Side-chain changes in a minibinder against a bacterial ferredoxin-type protein

The target was a bacterial 2Fe-2S ferredoxin-type domain-containing protein.

Target sequence: MNLTLRVNGRTIEADVDPEMMLVDVLRDHAGLTGPRVTCGVGLCGTCTVLLDEQPVSACILMAPLAQGKDITTIEGVPEDDRVVACFDRHHAFQCGFCIPGMVLTGRAMVAEGHAGDREQIREGLGGNLCRCGCYLKIIDAIEEAAQ

Starting binder sequence: SIEGLIKKFEREANVFKRMAEEPKKSAASIEEMEEFFKPMGLTYVEALELQVERYEIIIEALRELLAQ

Predicted structure:
């Protein structure tokens, strides 16, 4: 069946099965490899995308349910984005696995006013795992971006 | 933390709960969505409810871990 998605301001079309997960459509049909499948069950956060500016776990989201919504992957975040600039300033880039999900989650927290202190930021990142040890730098970056 | 994961999944579930509450608003075309889910035997709203149930199963498992 032909699926039409709005991703990063562009329309993509893919012939997919109704049970196909959004992350697989983004990676395999659109060539957008920022979202990753690590755990496959939504626990780690590496598949995070924004759906109408809300963070969702693309590895467990049936792709047809994303039709008519604006999907944002890390590839669609502007180079001059405030959160991205703060990640760069704080050197919050190390291994790259967690960063796309952390940036997108951080953008959502800042936009909604849910980044008012470090504890609130830690809580909002509870679903995004960091294996490379950048976690404190990521919190610093989001804290600055919220100011 | 397990509490943080529960909050994450509750938030994600709420996205789809809100879509199910106003299906004409959340779907670009209900007819196209119905056609897409027809092979699975689901309406659009039922597909959204299945998506929510997926999150709720994970949340329940996480709450059980906290109770230990």
């Amino acid at each position: 069946m032909n699926l039409t998605l709005r991703v990063n301001g562009r329309t993509i079309e893919a012939d997919v099965d109704p049970e196909m997960m959004l992350v697989d459509v983004l990676r395999d049909h659109a060539g957008l490899t920022g979202p990753r499948v690590t755990c496959g069950v939504g626990l780690c956060g590496t598949c995070t995308v924004l759906l109408d500016e809300q963070p969702v776990s693309a590895c467990i989201l049936m792709a047809p349910l994303a039709q008519g919504k604006d999907i944002t992957t890390i590839e669609g975040v502007p180079e001059d984005d405030r959160v991205v600039a703060c990640f760069d300033r704080h050197h919050a880039f190390q291994c790259g696995f967690c960063i796309p999900g952390m940036v997108l989650t951080g953008r959502a927290m800042v936009a909604e006013g849910h980044a008012g202190d470090r504890e609130q930021i830690r809580e909002g990142l509870g679903g995004n795992l960091c294996r490379c040890g950048c976690y404190l730098k990521i919190i610093d970056a989001i804290e600055e971006a919220a100011q | 933390s397990i509490e943080g994961l529960i909050k994450k999944f509750e938030r994600e579930a709420n996205v789809f709960k809100r879509m199910a509450e106003e299906p004409k608003k959340s779907a670009a075309s209900i007819e196209e969505m119905e056609e897409f889910f027809k092979p699975m035997g689901l309406t659009y709203v039922e597909a959204l409810e299945l998506q929510v149930e997926r999150y709720e199963i994970i949340i329940e498992a996480l709450r059980e871990l906290l109770a230990q």

The structures and binding effects described here, however reasonable they look, were computed and not measured.

Trial 1 made the change M40->N in the binder's second helix, and it scored below the starting design. Methionine had rested against target P18, whereas asparagine formed a hydrogen bond to target E19 instead. An exposed hydrogen bond competes with water, so it was probably poor payment for the lost nonpolar contact. The starting design remained the running best.

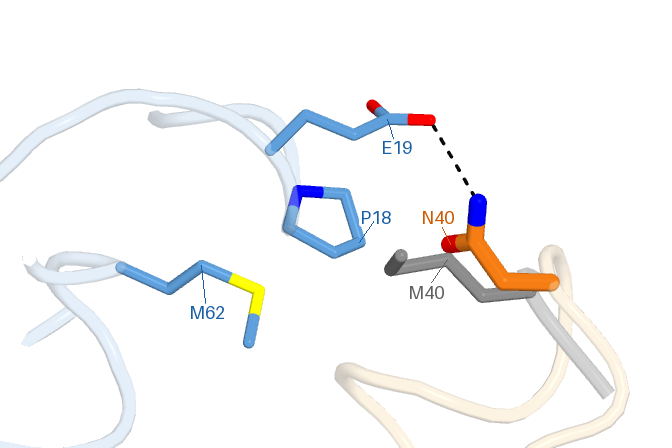
Binder M40->N is shown beside target P18, E19 and M62, with the old side chain in gray, the new one in orange and the target's residues in blue. These views use one predicted model apiece and draw its polar contacts as dashes; the description keeps to bonds found in a majority of the models.

Trial 2, E12->V in the first helix, was far inferior by the score. The glutamate had lain against target V56 and S57 and hydrogen-bonded to both the backbone and the side chain of S57. Valine's side chain cannot make such bonds, which may explain the result, although the variant could not be placed reliably on the target.

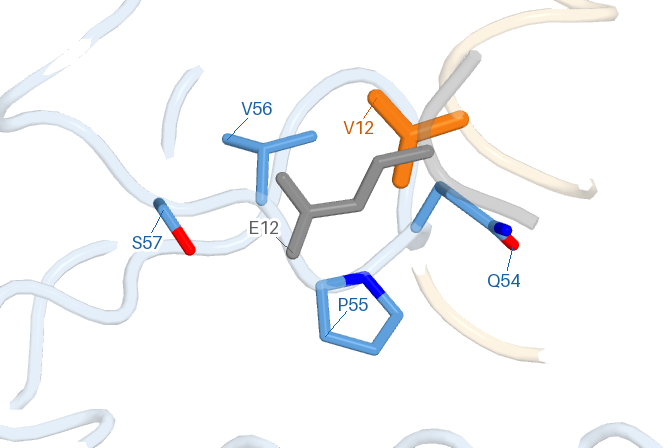
Binder E12->V is shown with target Q54, P55, V56 and S57.

In trial 3, F37->L in the second helix was predicted to impair binding. The phenylalanine had covered target P64 and L65. Leucine is also nonpolar, but perhaps lacked the breadth to fill that space. With no dependable model of the new complex, its contacts remained unknown.

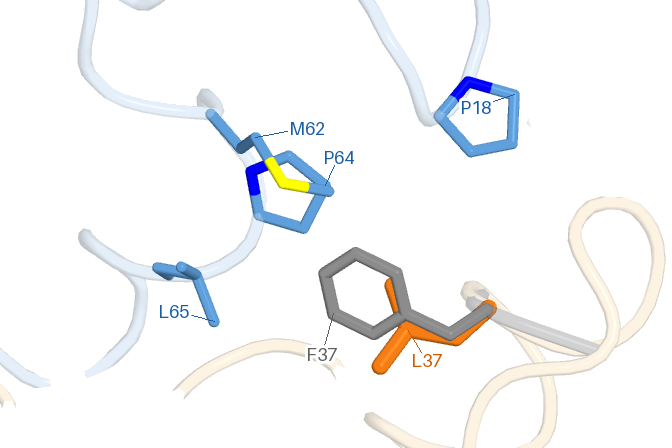
Binder F37->L appears near target P18, M62, P64 and L65.

Trial 4 introduced L48->P in the third helix and scored far below the running best. Leucine had leaned on target L65, while the proline variant had no trustworthy bound arrangement. Proline lacks the backbone NH that a helix uses for hydrogen bonding, so it may well have distorted the helix and displaced neighbouring interface residues.

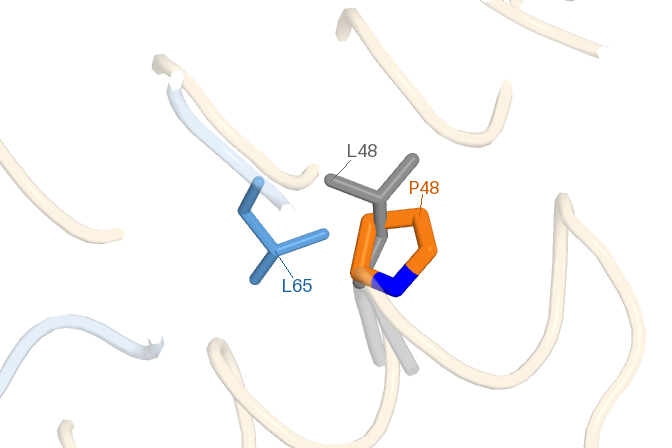
Binder L48->P is drawn next to target L65.

Trial 5, L5->E near the start of the first helix, was superior by the score. Glutamate kept leucine's contact with target L43 and also reached G127. Nearby, binder S1 gained a backbone-to-backbone hydrogen bond with target G126, and binder K8 gained one to the backbone of target L43. Glutamate's methylene groups can lie on a nonpolar surface while its charged tip stays in water, which may have seated this end of the helix better. The change was carried forward.

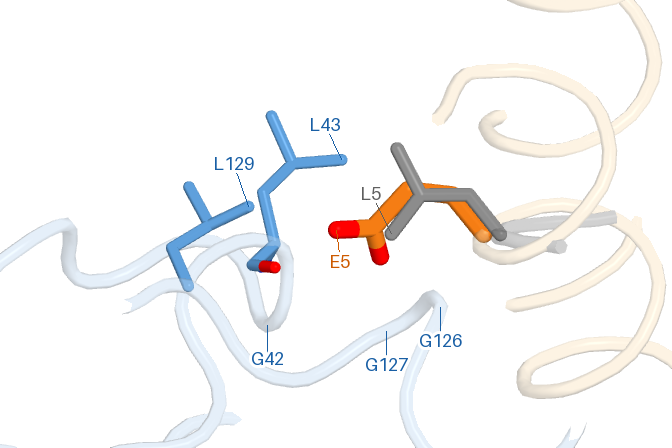
Binder L5->E is shown among target G42, L43, G126, G127 and L129.

In trial 6, V15->I, further along the first helix, scored above the running best. Valine had only grazed target Q54, and isoleucine settled against it. The extra carbon probably closed a small gap while preserving the branched shape. I15 joined E5 in the running best.

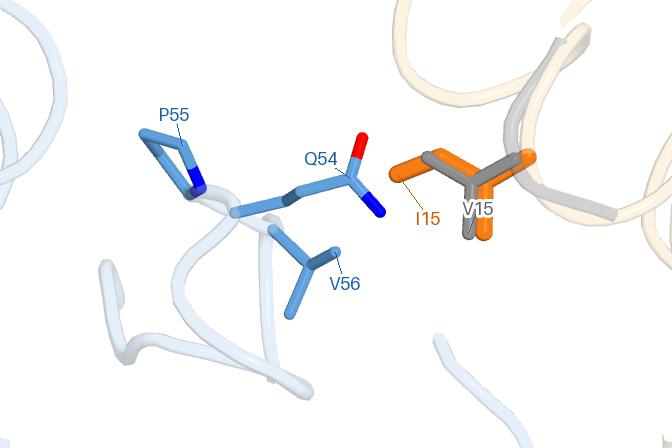
Binder V15->I appears with target Q54, P55 and V56.

Trial 7 combined M33->I in the second helix with A47->K in the third, and was predicted to impair binding greatly. Methionine had lain across target P64 and L65, while alanine had just brushed target M62 and L65. The new complex was too uncertain to interpret. A stiff, branched isoleucine might have fitted badly, or a long, charged lysine might have crowded a nonpolar patch, but the two could not be separated.

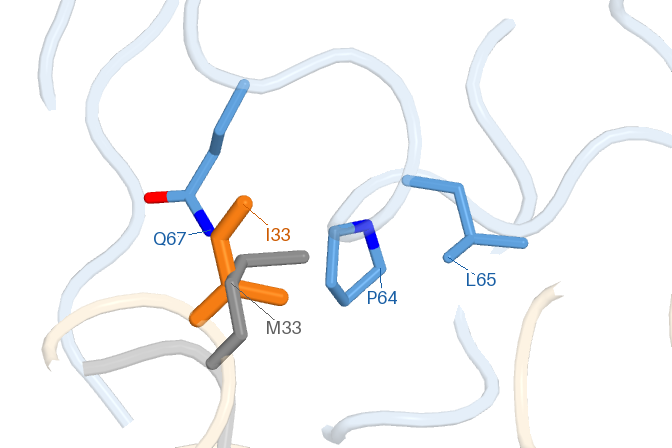
Binder M33->I is shown with target P64, L65 and Q67.

Trial 8, M19->I in the first helix, scored about level with the running best, which was kept. Methionine had rested on target K69, and isoleucine hardly reached it. That methionine contact apparently contributed little.

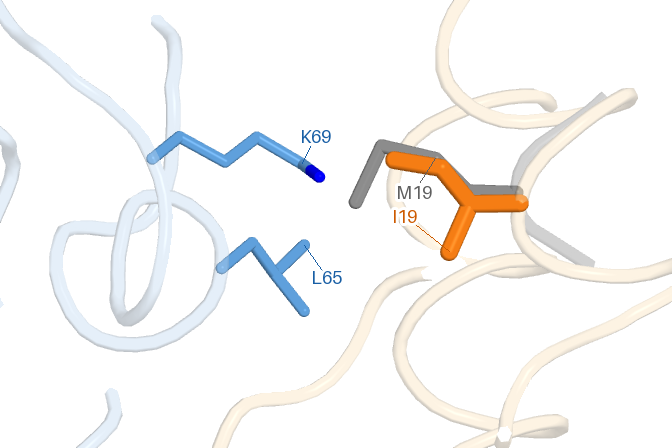
Binder M19->I is drawn near target L65 and K69.

Trial 9 paired M33->F in the second helix with R54->W in the third, and the pair was inferior by the score. Phenylalanine preserved methionine's contacts with target P64 and L65. Arginine had lain against target I60 and hydrogen-bonded to its backbone, whereas tryptophan only skimmed it, and binder L50 lost touch with target M62. Those losses suggested an awkward fit for the bulky tryptophan, though neither change was tested alone.

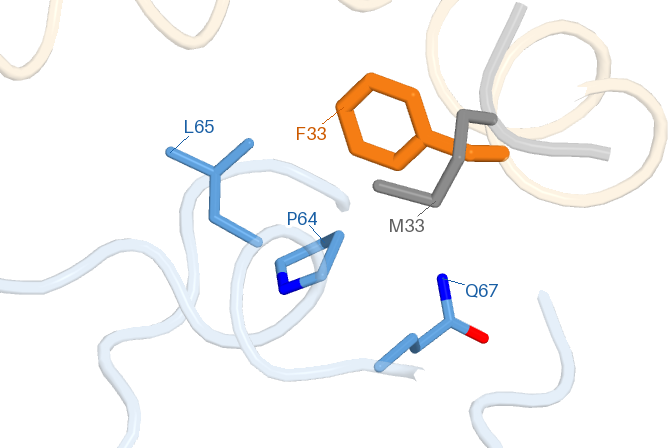
Binder M33->F appears beside target P64, L65 and Q67.

Trial 10 paired M19->W in the first helix with R54->V in the third, and the pair was predicted to improve binding. Tryptophan kept the contact with target K69 and extended to target L51, while the backbone of binder loop residue S26 gained a hydrogen bond to K69. Valine stayed against target I60 but gave up arginine's hydrogen bond. A broad ring can bridge a leucine and the nonpolar stem of a lysine, and a compact valine suits an isoleucine, so either or both may have helped. Both entered the running best.

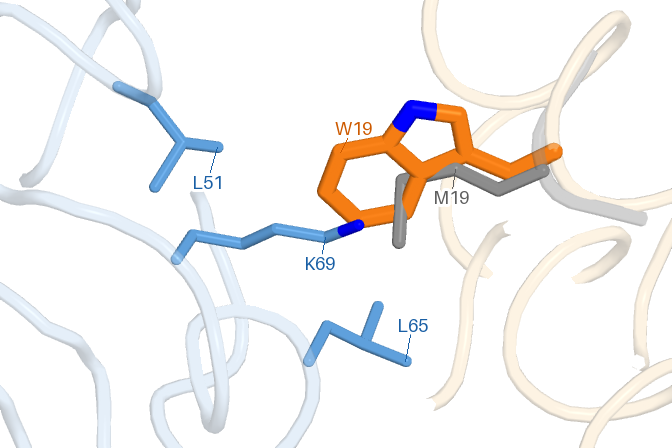
Binder M19->W is shown with target L51, L65 and K69.

In trial 11, E5->L restored the original residue and scored below the running best. Leucine touched target L43 and G127 just as glutamate had, but the hydrogen bonds from binder S1 to target G126 and from binder K8 to target L43 disappeared. This mirrored trial 5 and suggested that glutamate offered something beyond its direct contacts.

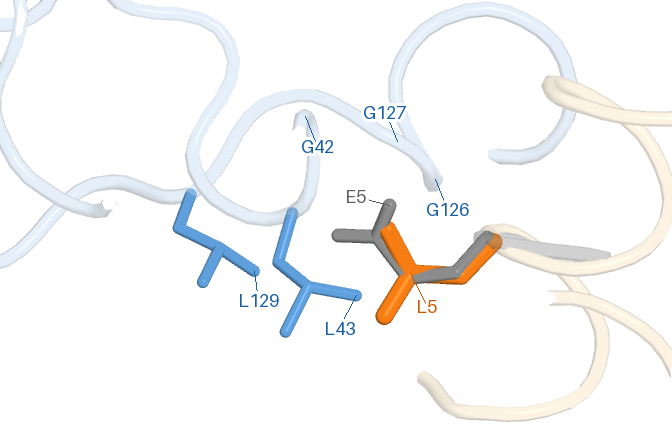
Binder E5->L is drawn among target G42, L43, G126, G127 and L129.

Trial 12, Q51->N in the third helix, was far inferior by the score. Like glutamine, asparagine hydrogen-bonded to the backbone of target I60 and M62 and touched L61 and L65. The differences lay elsewhere: binder F16, L50 and V54 lost their respective contacts with target L51, M62 and I60, although binder F37 picked up M62. The likely reading was that a shorter side chain could keep those bonds only by shifting the binder, at the expense of the surrounding fit.

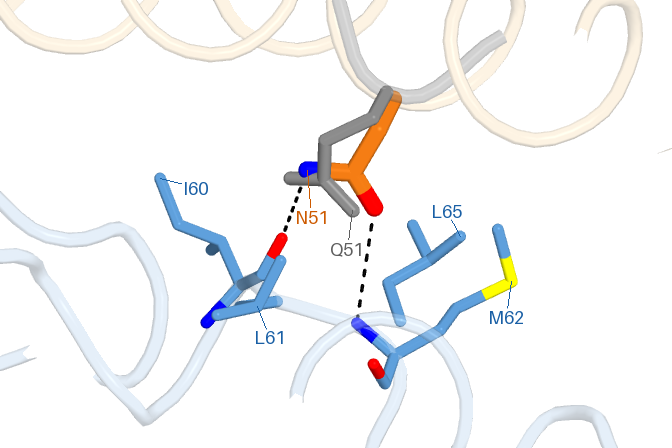
Binder Q51->N appears with target I60, L61, M62 and L65.

Trial 13 made the change E5->Y, which was predicted to impair binding severely. Tyrosine retained the contacts with target L43 and G127 and formed its own hydrogen bond to the L43 backbone. However, binder S1 and K8 lost their bonds to target G126 and L43, respectively, and binder F9 came away from target I60. The large ring may have pushed this part of the helix out of position.

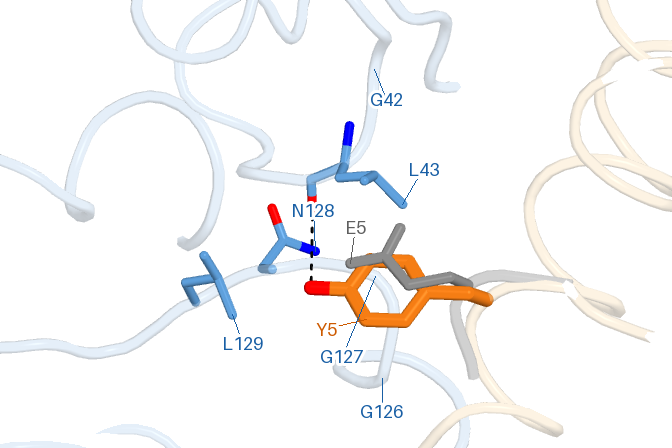
Binder E5->Y is shown near target G42, L43, G126, G127, N128 and L129.

Trial 14 brought together E5->R in the first helix and F37->H in the second, and scored far below the running best. Arginine touched target L43 and bonded to its backbone but left G127, and the same S1 and K8 bonds were lost. Histidine made only glancing contact with target P64 and L65, which phenylalanine had covered, and binder M33 lost P64. Both the charge reversal and the more polar ring could have contributed.

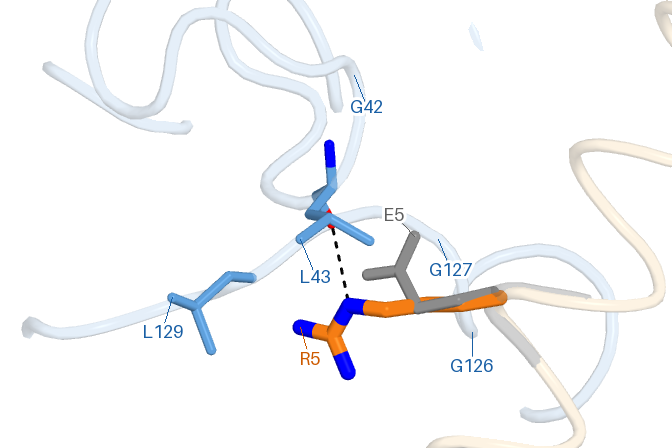
Binder E5->R is drawn with target G42, L43, G126, G127 and L129.

In trial 15, R11->D and F16->L, both in the first helix, were together far inferior by the score. Arginine had lain along target P55 and hydrogen-bonded to its backbone, whereas aspartate found no lasting contact. Phenylalanine had sat against target L51 and L61, whereas leucine merely brushed L61 and L65. Binder L50 and V54 also lost target M62 and I60, while binder F37 gained M62. Both replacements probably lacked reach, and aspartate cannot donate a hydrogen bond to a carbonyl, but their shares of the loss were unknown.

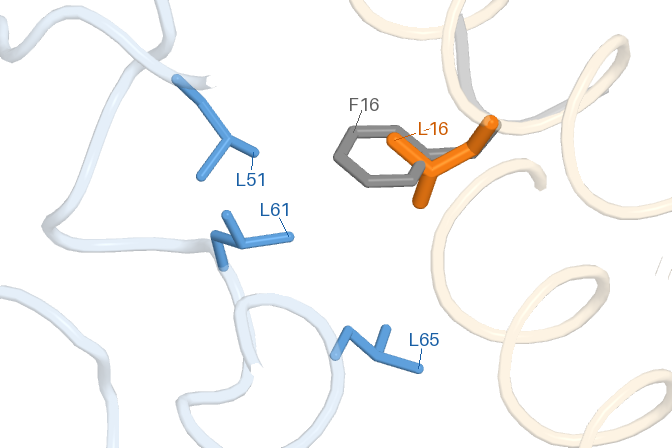
Binder F16->L appears beside target L51, L61 and L65.

Trial 16 combined I15->Y in the first helix with E35->Q in the second, and was predicted to impair binding. Tyrosine kept the contact with target Q54, added a hydrogen bond to it and reached V56. Meanwhile, binder R11 lost its hold on target P55, and binder F16 lost target L51. Binder position 35 scarcely met target M1 with either residue. Tyrosine may have gained its contacts by displacing its neighbours, although an effect of removing the charge at 35 could not be excluded.

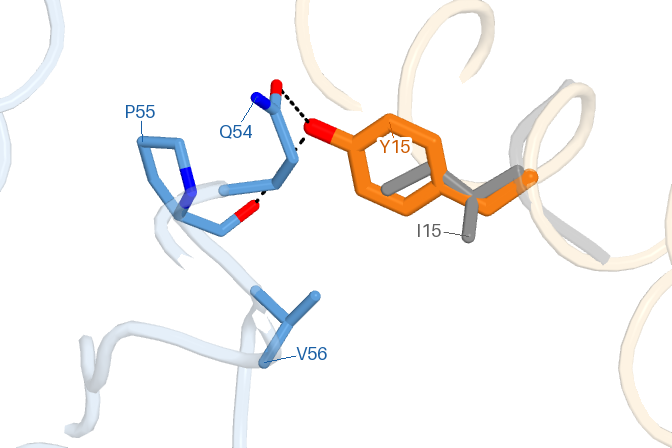
Binder I15->Y is shown with target Q54, P55 and V56.

Trial 17, with E35->P in the second helix and Q51->D in the third, scored far below the running best. Of glutamine's contacts, aspartate retained only target L65, losing L61 and the backbone bonds to I60 and M62. Binder F9, F16 and L50 parted from target I60, L51 and M62, respectively, while binder F37 again gained M62. A charge with no hydrogen-bond donor probably suited this largely nonpolar site poorly. Proline stayed at the fringe of target M1, but it could also have strained the second helix.

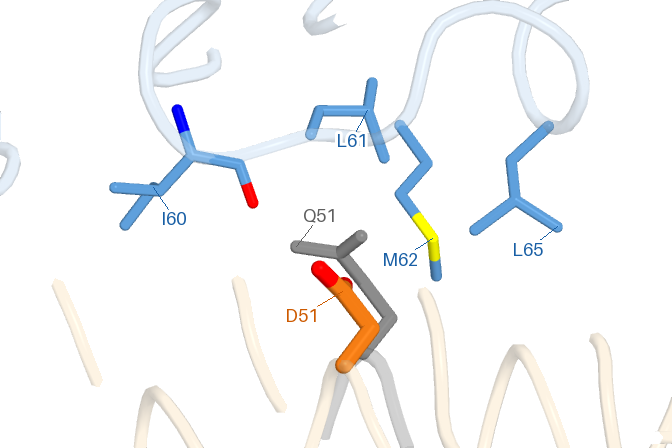
Binder Q51->D is drawn among target I60, L61, M62 and L65.

In trial 18, G4->T in the first helix was predicted to leave binding about the same, and it was not kept. Glycine had made faint contact with target G126 and G127, and threonine sat more fully on G126. Binder E5 lost target G127, and the bonds from binder S1 to target G126 and binder K8 to target L43 vanished. Either the new contact offset these losses, or those bonds mattered less than the trials at position 5 had suggested.

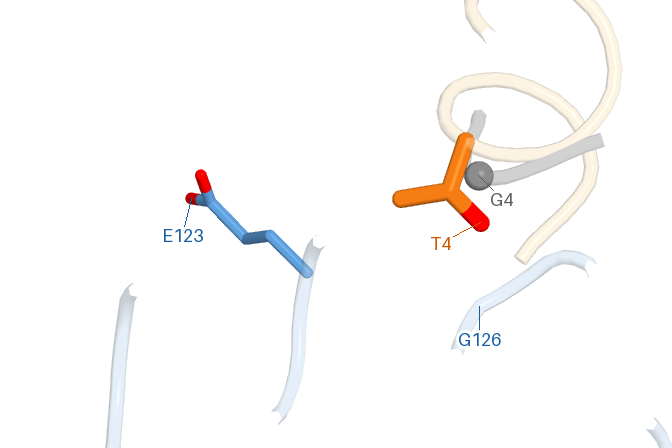
Binder G4->T appears near target E123 and G126.

The overall best was therefore the design from trial 10, carrying L5->E, V15->I, M19->W and R54->V. It scored far above the starting design, and its interface was predicted with confidence.

Final binder sequence: SIEGEIKKFEREANIFKRWAEEPKKSAASIEEMEEFFKPMGLTYVEALELQVEVYEIIIEALRELLAQ

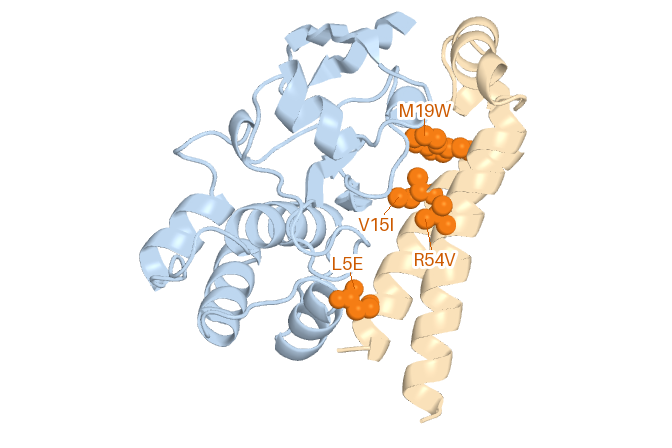
The whole final complex is shown with the target in pale blue, the binder in pale orange and the side chains that differ from the start as orange spheres.

Against this target, the predictions favored precisely placed polar side chains within a broad nonpolar interface. Binder E12 bonded to target S57, and binder Q51 to the backbone of target I60 and M62, where even a slightly shorter amide fared far worse. Around them, the favored design kept aromatic F16 against target L51 and L61, M33 and F37 over target P64 and L65, L48 on target L65, M40 on target P18, and a long hydrogen-bond donor, R11, at target P55. The predictions also preferred glutamate at binder position 5, beside target L43 and G127, and a medium-sized branched residue at 15, beside target Q54. A large aromatic at binder position 19 and a compact nonpolar residue at 54 were favored as a pair.

They argued against proline within the helices, against smaller or more polar replacements for the phenylalanines at 16 and 37, and against bulky rings at 5, 15 and 54, though several of these lessons came from paired changes. Above all, they disfavored a new hydrogen bond that came at the expense of contacts the binder already made well.